Biochemist: How does the starting minibinder sit on its target, a transcriptional repressor from the Terrabacteria group?

The target sequence is: MDLKERYFNKIRSERLRLTNSRKAMIEILEDKHLTFKEIQKALANRGFYNVSTIYNNLEFLMEHKMVVEIYINNVKYYDLAMDNPMHSADSHIHVMNKQTNEITEINSPDIFDYLMEHEAFKDLDLEYIRIIVSANKKK

The starting design is: QDDGARLLAIANLIAELIRRYPGNRNANAVMYALYRGAAAQLRADPDFELPEGEDRAQVIEEFEDNADAILERIRKLDQ

Backbone model:
Amino acid sequence: MDLKERYFNKIRSERLRLTNSRKAMIEILEDKHLTFKEIQKALANRGFYNVSTIYNNLEFLMEHKMVVEIYINNVKYYDLAMDNPMHSADSHIHVMNKQTNEITEINSPDIFDYLMEHEAFKDLDLEYIRIIVSANKKK
Amino acid sequence: QDDGARLLAIANLIAELIRRYPGNRNANAVMYALYRGAAAQLRADPDFELPEGEDRAQVIEEFEDNADAILERIRKLDQ
Repeated sequence: MDLKERYFNKIRSERLRLTNSRKAMIEILEDKHLTFKEIQKALANRGFYNVSTIYNNLEFLMEHKMVVEIYINNVKYYDLAMDNPMHSADSHIHVMNKQTNEITEINSPDIFDYLMEHEAFKDLDLEYIRIIVSANKKK
Repeated sequence: QDDGARLLAIANLIAELIRRYPGNRNANAVMYALYRGAAAQLRADPDFELPEGEDRAQVIEEFEDNADAILERIRKLDQ
């Protein structure tokens, strides 16, 4: 199943309205993380010009655990919650290259499975796990 | 004076309400009325000018969809 279709189906299964702007928000965030300004630009390119639409949809998607805020090097990004701890197969690790400040993603559900079952968290009802790696490329 | 600037001001007011009062029923009722009012104005006044590059039919649909989503939230708050 296409990644975005998982989110569309989640909205439908919860009997929530899947508006065109909600679809667009999910599509622009597929396999990437964006700042607010990048979201604004991407949505404008799709015909959604109004800032209130962005805030309305981010509030909705965060309330329903479909989008999360992440901070990478003190910059706020929005990212799809594909890496829900309970569904580790879609987990993404954010790798920051210290030399370039570029951020890439690695999909490694086995790391999230290991963490989800770790004894350190046995008394916790985990909502999510995010992994951010700061590194230099090996020479 | 600038129809596009008035529309932007409405959108910014709604954004402020969402940021400050996302779960407040009265704030959501105001957001609903603002979205519906803006969409109705665009439907009723074909001479209302939008910023360059914005499609009238798409902006109307955007605001009506947002209003419907707000109404859904109000209904949940009333439960």

Structural biologist: Every structure and every effect on binding here is a computational prediction, not a measurement. The binder's first helix lays I14, A15, I18 and R19 against a helical patch formed by target S52, Y55 and N56, and Y35 on its second helix hydrogen-bonds to that same serine. Its third helix offers a polar, largely acidic face, including E61, E62, D65, N66 and D68, to target R17, T19, N20, N50 and T53. Each step is compared with the parent sequence, meaning the best design so far.

Biochemist: Will I18→F let the binder engage the target more strongly?

Structural biologist: No, far less strongly, according to the prediction. Isoleucine on the first helix rests against target Y55 and N56. With phenylalanine the binder has no reliable placement, so the contacts cannot show what goes wrong in this sequence.

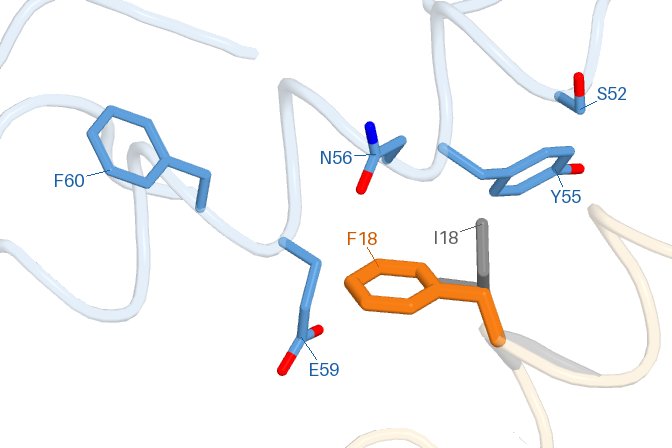
I18→F overlaid on the parent pose near target Y55, N56 and E59, with the old side chain gray, the new one orange and target residues blue. Throughout, dashed lines are the polar contacts of just the one model drawn; some don't hold up in repeat predictions, and the text doesn't count them.

Biochemist: If I14→N were made, would binding suffer?

Structural biologist: Yes, predicted binding suffers badly. I14, also on the first helix, sits against target S52, and the variant's pose is uncertain. A polar amide may be a poor replacement for that nonpolar cover.

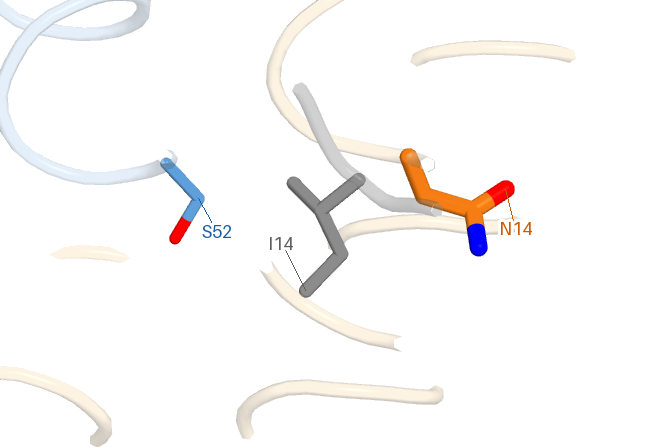
I14→N overlaid on the parent pose beside target S52.

Biochemist: Would R19→F be a step backward?

Structural biologist: Yes, modelled binding worsens sharply. R19 on the first helix both leans on target Y55 and hydrogen-bonds to it. Phenylalanine cannot supply that bond, which may be part of why no dependable complex emerges.

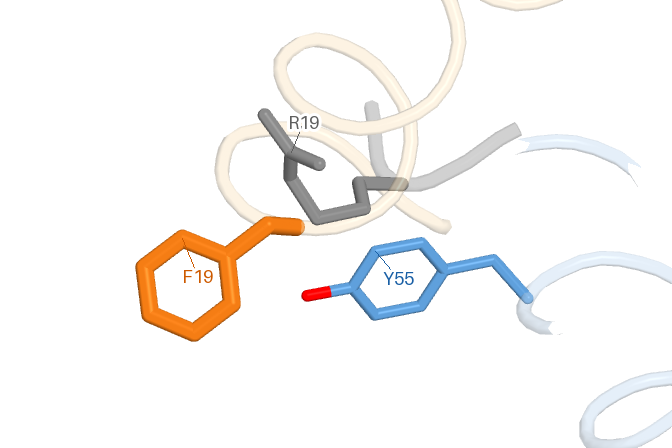
R19→F beside target Y55.

Biochemist: Will E72→A strengthen the binder's hold?

Structural biologist: No, the hold is predicted to be much weaker, with no clear pose. E72 on the third helix only grazes target R15 and L16, so its direct contacts do not explain so large a loss.

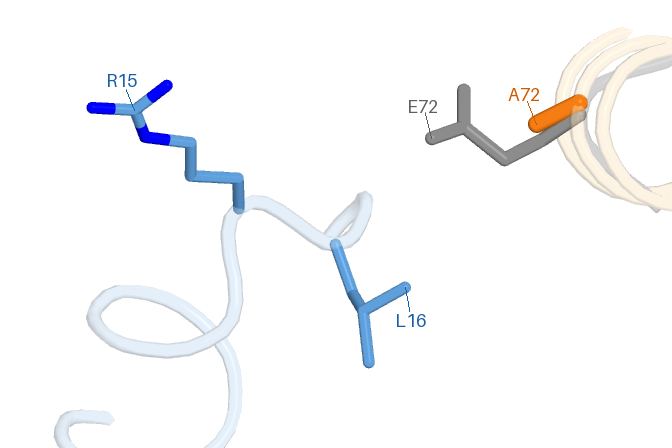
E72→A overlaid on the parent pose near target R15 and L16.

Biochemist: Would binding suffer with N66→E?

Structural biologist: Yes, it is expected to suffer. N66 on the third helix hydrogen-bonds to target T53, whereas the variant cannot be placed with confidence. Glutamate is longer, charged and unable to donate a hydrogen bond, any of which could matter.

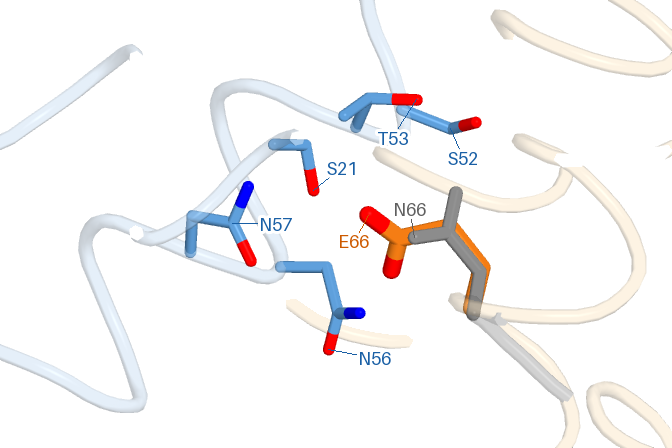
N66→E overlaid on the parent pose near target S52, T53 and N56.

Biochemist: Would A69→D set the binder back?

Structural biologist: No, it is a large predicted step forward. Alanine on the third helix hardly reaches target R22 and N56. Aspartate forms salt bridges with target R17 and R22 and a hydrogen bond to N56, so a short acid appears well matched to this basic patch. Binder N66 also settles against target T53, although binder D68 loses its salt bridge to target R17 and binder A15 leaves target S52. D69 joins the parent sequence.

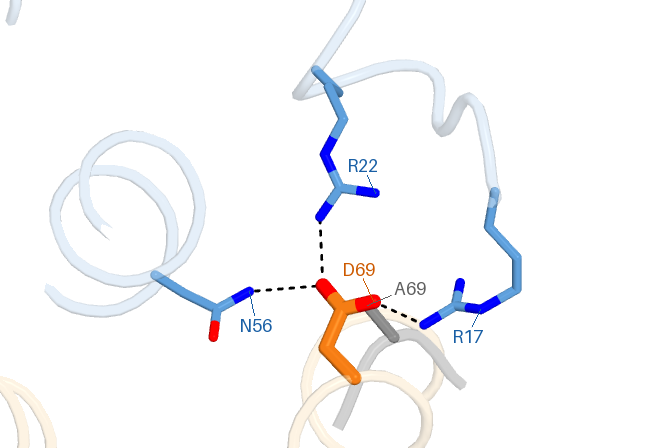
A69→D with target R17, R22 and N56.

Biochemist: Will E62→I make this new parent bind more strongly?

Structural biologist: No, computed binding is far weaker. In this parent, E62 on the third helix touches target F48 and hydrogen-bonds to T53. Isoleucine leaves the pose unresolved, perhaps because a hydrocarbon side chain cannot keep the polar link.

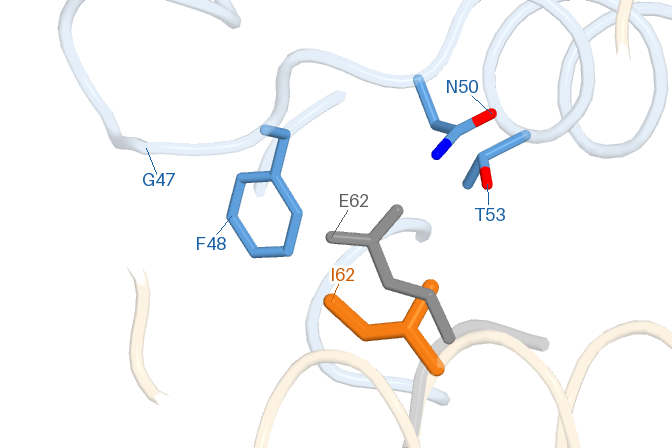
E62→I overlaid on the parent pose near target F48, N50 and T53.

Biochemist: If E62→Q were made, would binding suffer?

Structural biologist: Yes, though the predicted loss is smaller than with isoleucine. Glutamine keeps the hydrogen bond to target T53 but rests on that threonine instead of F48, and binder Q58 loses its bond to the backbone of target G47. Bonding to the threonine alone seems insufficient.

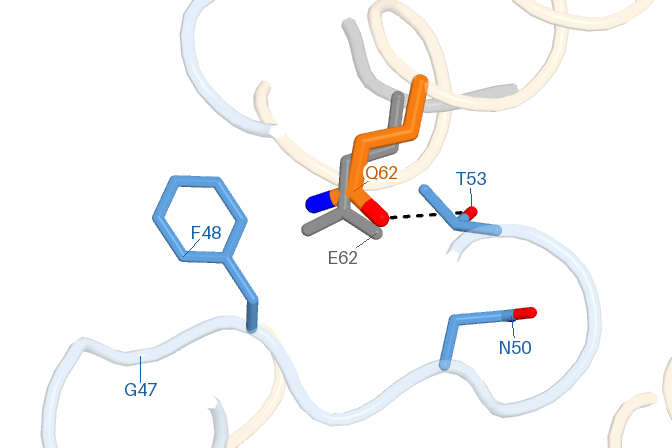
E62→Q with target G47, F48 and T53.

Biochemist: Is R19→H a step backward?

Structural biologist: Yes, binding worsens in the prediction. Histidine lies against target Y55, as arginine does in this parent. Binder A15 regains target S52, but binder R73 loses a salt bridge with target E63, so the cost may be indirect.

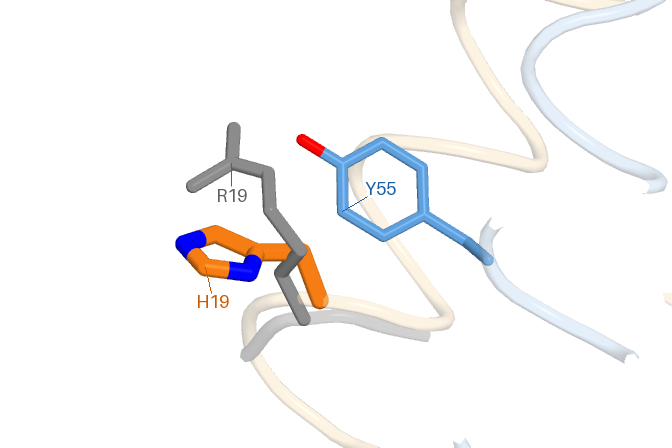
R19→H beside target Y55.

Biochemist: Will D65→H help the binder engage the target?

Structural biologist: No, it is expected to engage far less strongly. D65 on the third helix makes a backbone hydrogen bond with target R17 and contacts T19. Histidine gives no trustworthy pose, and a bulkier ring without negative charge plausibly suits this arginine-bearing loop poorly.

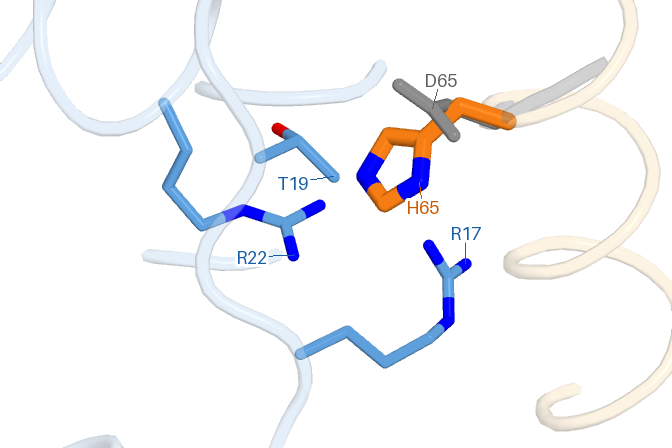
D65→H overlaid on the parent pose near target R17, T19 and R22.

Biochemist: Would Q58→D hurt binding?

Structural biologist: Yes, predicted binding falls steeply. Q58 on the third helix hydrogen-bonds to the backbone of target G47 and rests on F48. Aspartate, shorter and lacking a donor, keeps no lasting contact. Binder E62 and F63 also lose target F48 and N50, respectively, while binder A15 gains target V51 and S52.

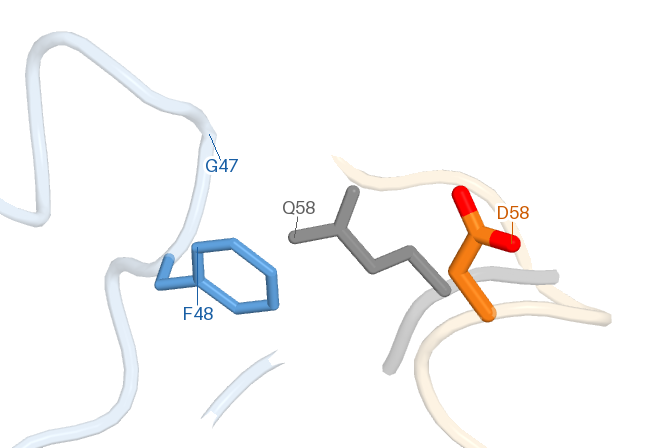
Q58→D with target G47 and F48.

Biochemist: Would Q58→H be a setback?

Structural biologist: Yes, modelled binding worsens, though less than with aspartate. Histidine also fails to hold the target's G47 and F48 loop, and binder E62 again slips off that phenylalanine. Histidine can donate a hydrogen bond, so glutamine's reach and flexibility probably matter too.

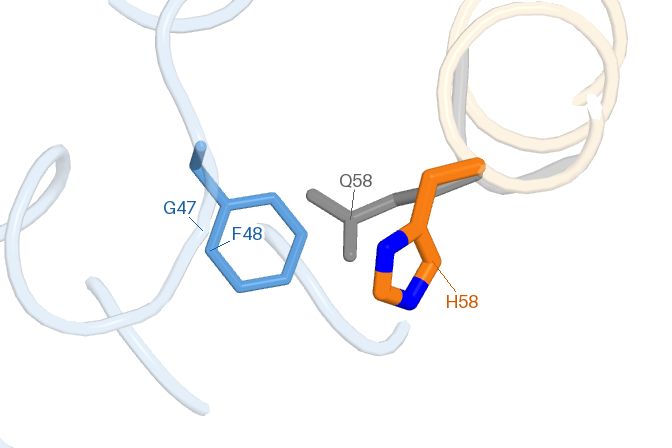
Q58→H with target G47 and F48.

Biochemist: Will N66→S tighten binding?

Structural biologist: No, the prediction is for much looser binding. Binder N66 now nestles against target T53 and N56 while hydrogen-bonding to the threonine. Serine is polar but may be too short to do the same, and no convincing pose results.

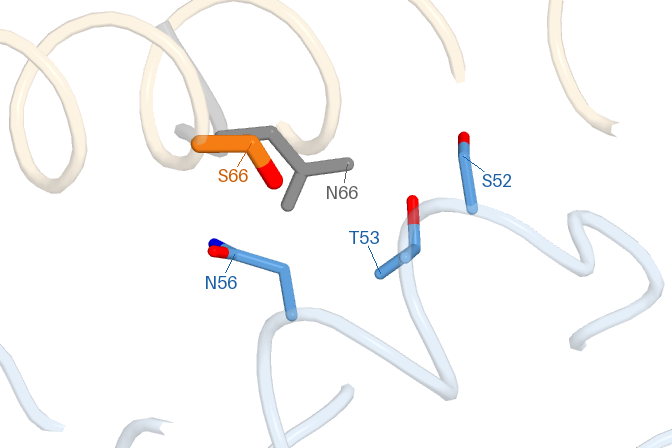
N66→S with target S52, T53 and N56.

Biochemist: If N66→E were made with D69 in place, would binding suffer?

Structural biologist: Yes, and against this parent the computed loss is large. Asparagine's fit against target T53 and N56 gives way to an uncertain pose. Another acid among binder E62, D65 and D69 might add repulsion to a poor fit.

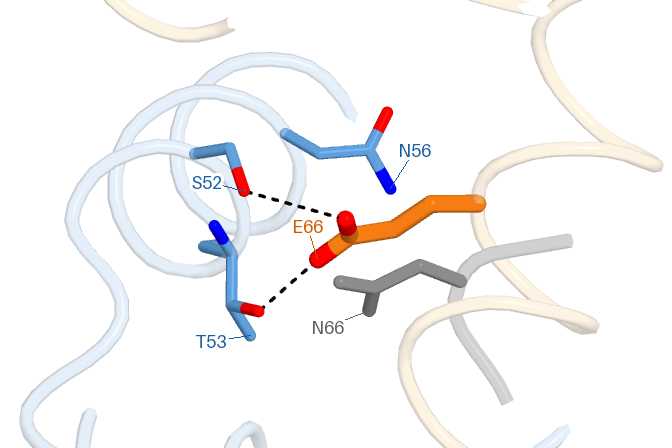
N66→E with target S52, T53 and N56.

Biochemist: Would R73→Q move the binder backward?

Structural biologist: Yes, a long way in predicted binding. R73 on the third helix forms a salt bridge with target E63. Glutamine is shorter and neutral, and losing that pairing may explain why the variant has no settled placement.

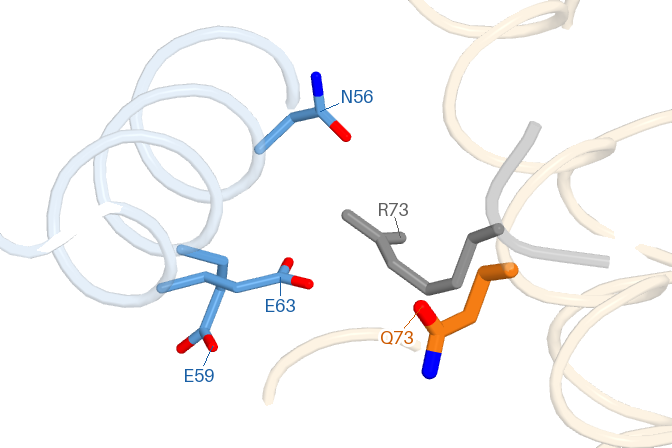
R73→Q with target N56, E59 and E63.

Biochemist: Will I18→F let the current parent engage more strongly?

Structural biologist: Yes, more strongly, as modelled. Phenylalanine covers target Y55, N56 and E59, just as isoleucine does in this parent. Binder R73 gives up target E63, hydrogen-bonds to the side chain and backbone of target N56, and lies against E59.

The same substitution fares far worse in the starting design, which differs only at binder position 69. Perhaps D69 anchors the complex enough for the larger ring to be useful. F18 is carried forward with it.

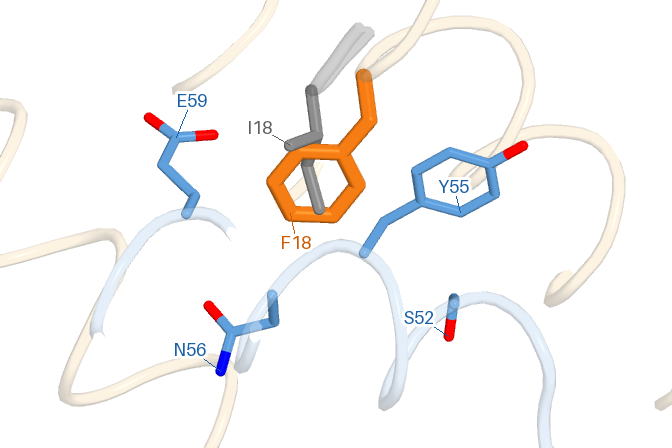
I18→F with target S52, Y55, N56 and E59.

Biochemist: Would binding suffer with Q58→Y?

Structural biologist: Yes, severely, the prediction says. Tyrosine loses the bond to the backbone of target G47 and only brushes S21 and F48. Binder F18, E54 and F63 come away from target E59, Y49 and N50, respectively, although binder R73 regains target E63. The bulky ring seems to disturb the wider interface.

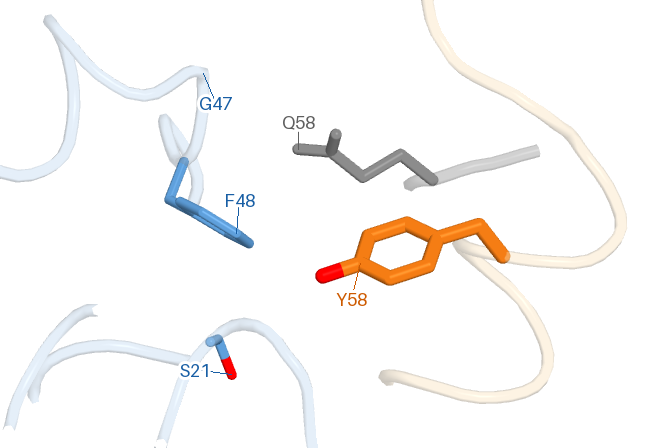
Q58→Y with target S21, G47 and F48.

Biochemist: Would R73→H be a step backward?

Structural biologist: Yes, expected binding worsens greatly. Arginine now hydrogen-bonds to target N56 and forms a salt bridge with E59. Histidine, shorter and mostly neutral, probably cannot span those partners, and the pose becomes doubtful.

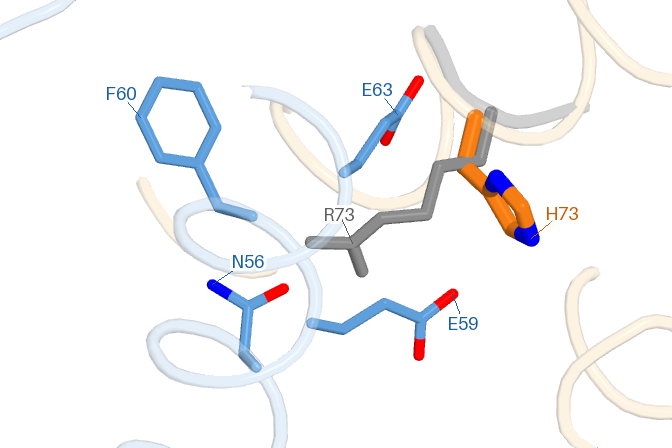
R73→H overlaid on the parent pose near target N56, E59 and E63.

Biochemist: Will A11→D let the binder engage more strongly?

Structural biologist: Yes, predicted binding is stronger. Alanine on the first helix only skims target N50, V51 and S52. Aspartate fits against target N50 and S52 and hydrogen-bonds to the backbone of V51 and S52 and to the serine's side chain. It may be capping the start of the target helix, where exposed backbone NH groups welcome a carboxylate. Binder F18 loses touch with target E59, but D11 is kept.

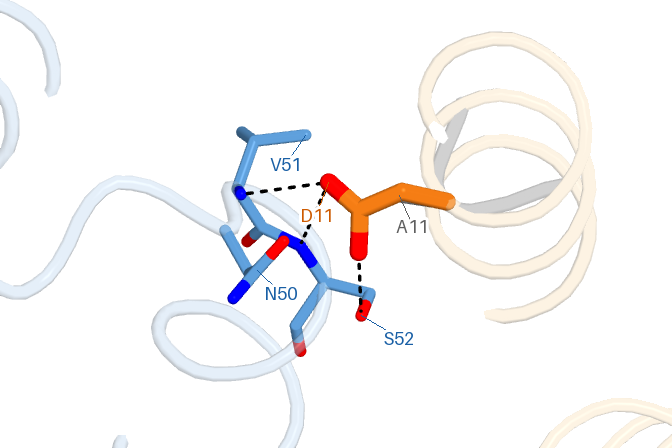
A11→D with target N50, V51 and S52.

Biochemist: Which design comes out best overall?

Structural biologist: The one combining A11→D, I18→F and A69→D. It is predicted to bind far better than the start, with a confidently modelled interface.

Its sequence is: QDDGARLLAIDNLIAELFRRYPGNRNANAVMYALYRGAAAQLRADPDFELPEGEDRAQVIEEFEDNADDILERIRKLDQ

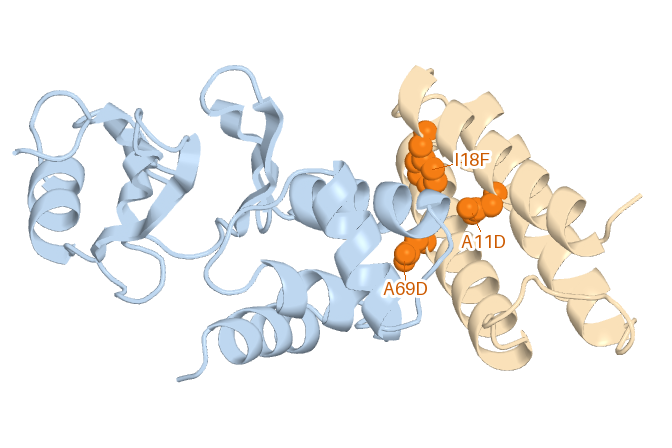
The whole final complex, with the target pale blue, the binder pale orange and the side chains from A11→D, I18→F and A69→D as orange spheres.

Biochemist: What does this target want from a binder?

Structural biologist: The predictions favor short acids where the target offers positive charge or backbone donors: D69 facing target R17 and R22, and D11 facing target V51 and S52. On the first helix they also favor nonpolar I14 over target S52, and R19 and F18 against target Y55, with the phenylalanine helping only in the background that contains D69.

Along the third helix, they favor polar side chains of particular lengths: Q58 for the backbone of target G47, E62 and N66 for target T53, D65 beside target R17, and the long, positive R73 for target N56 and E59. They argue against shortening these or swapping in rings or hydrophobes, and against removing E72 despite its slight contact. Even exchanging an acid and an amide at binder position 62 or 66 is predicted to cost binding.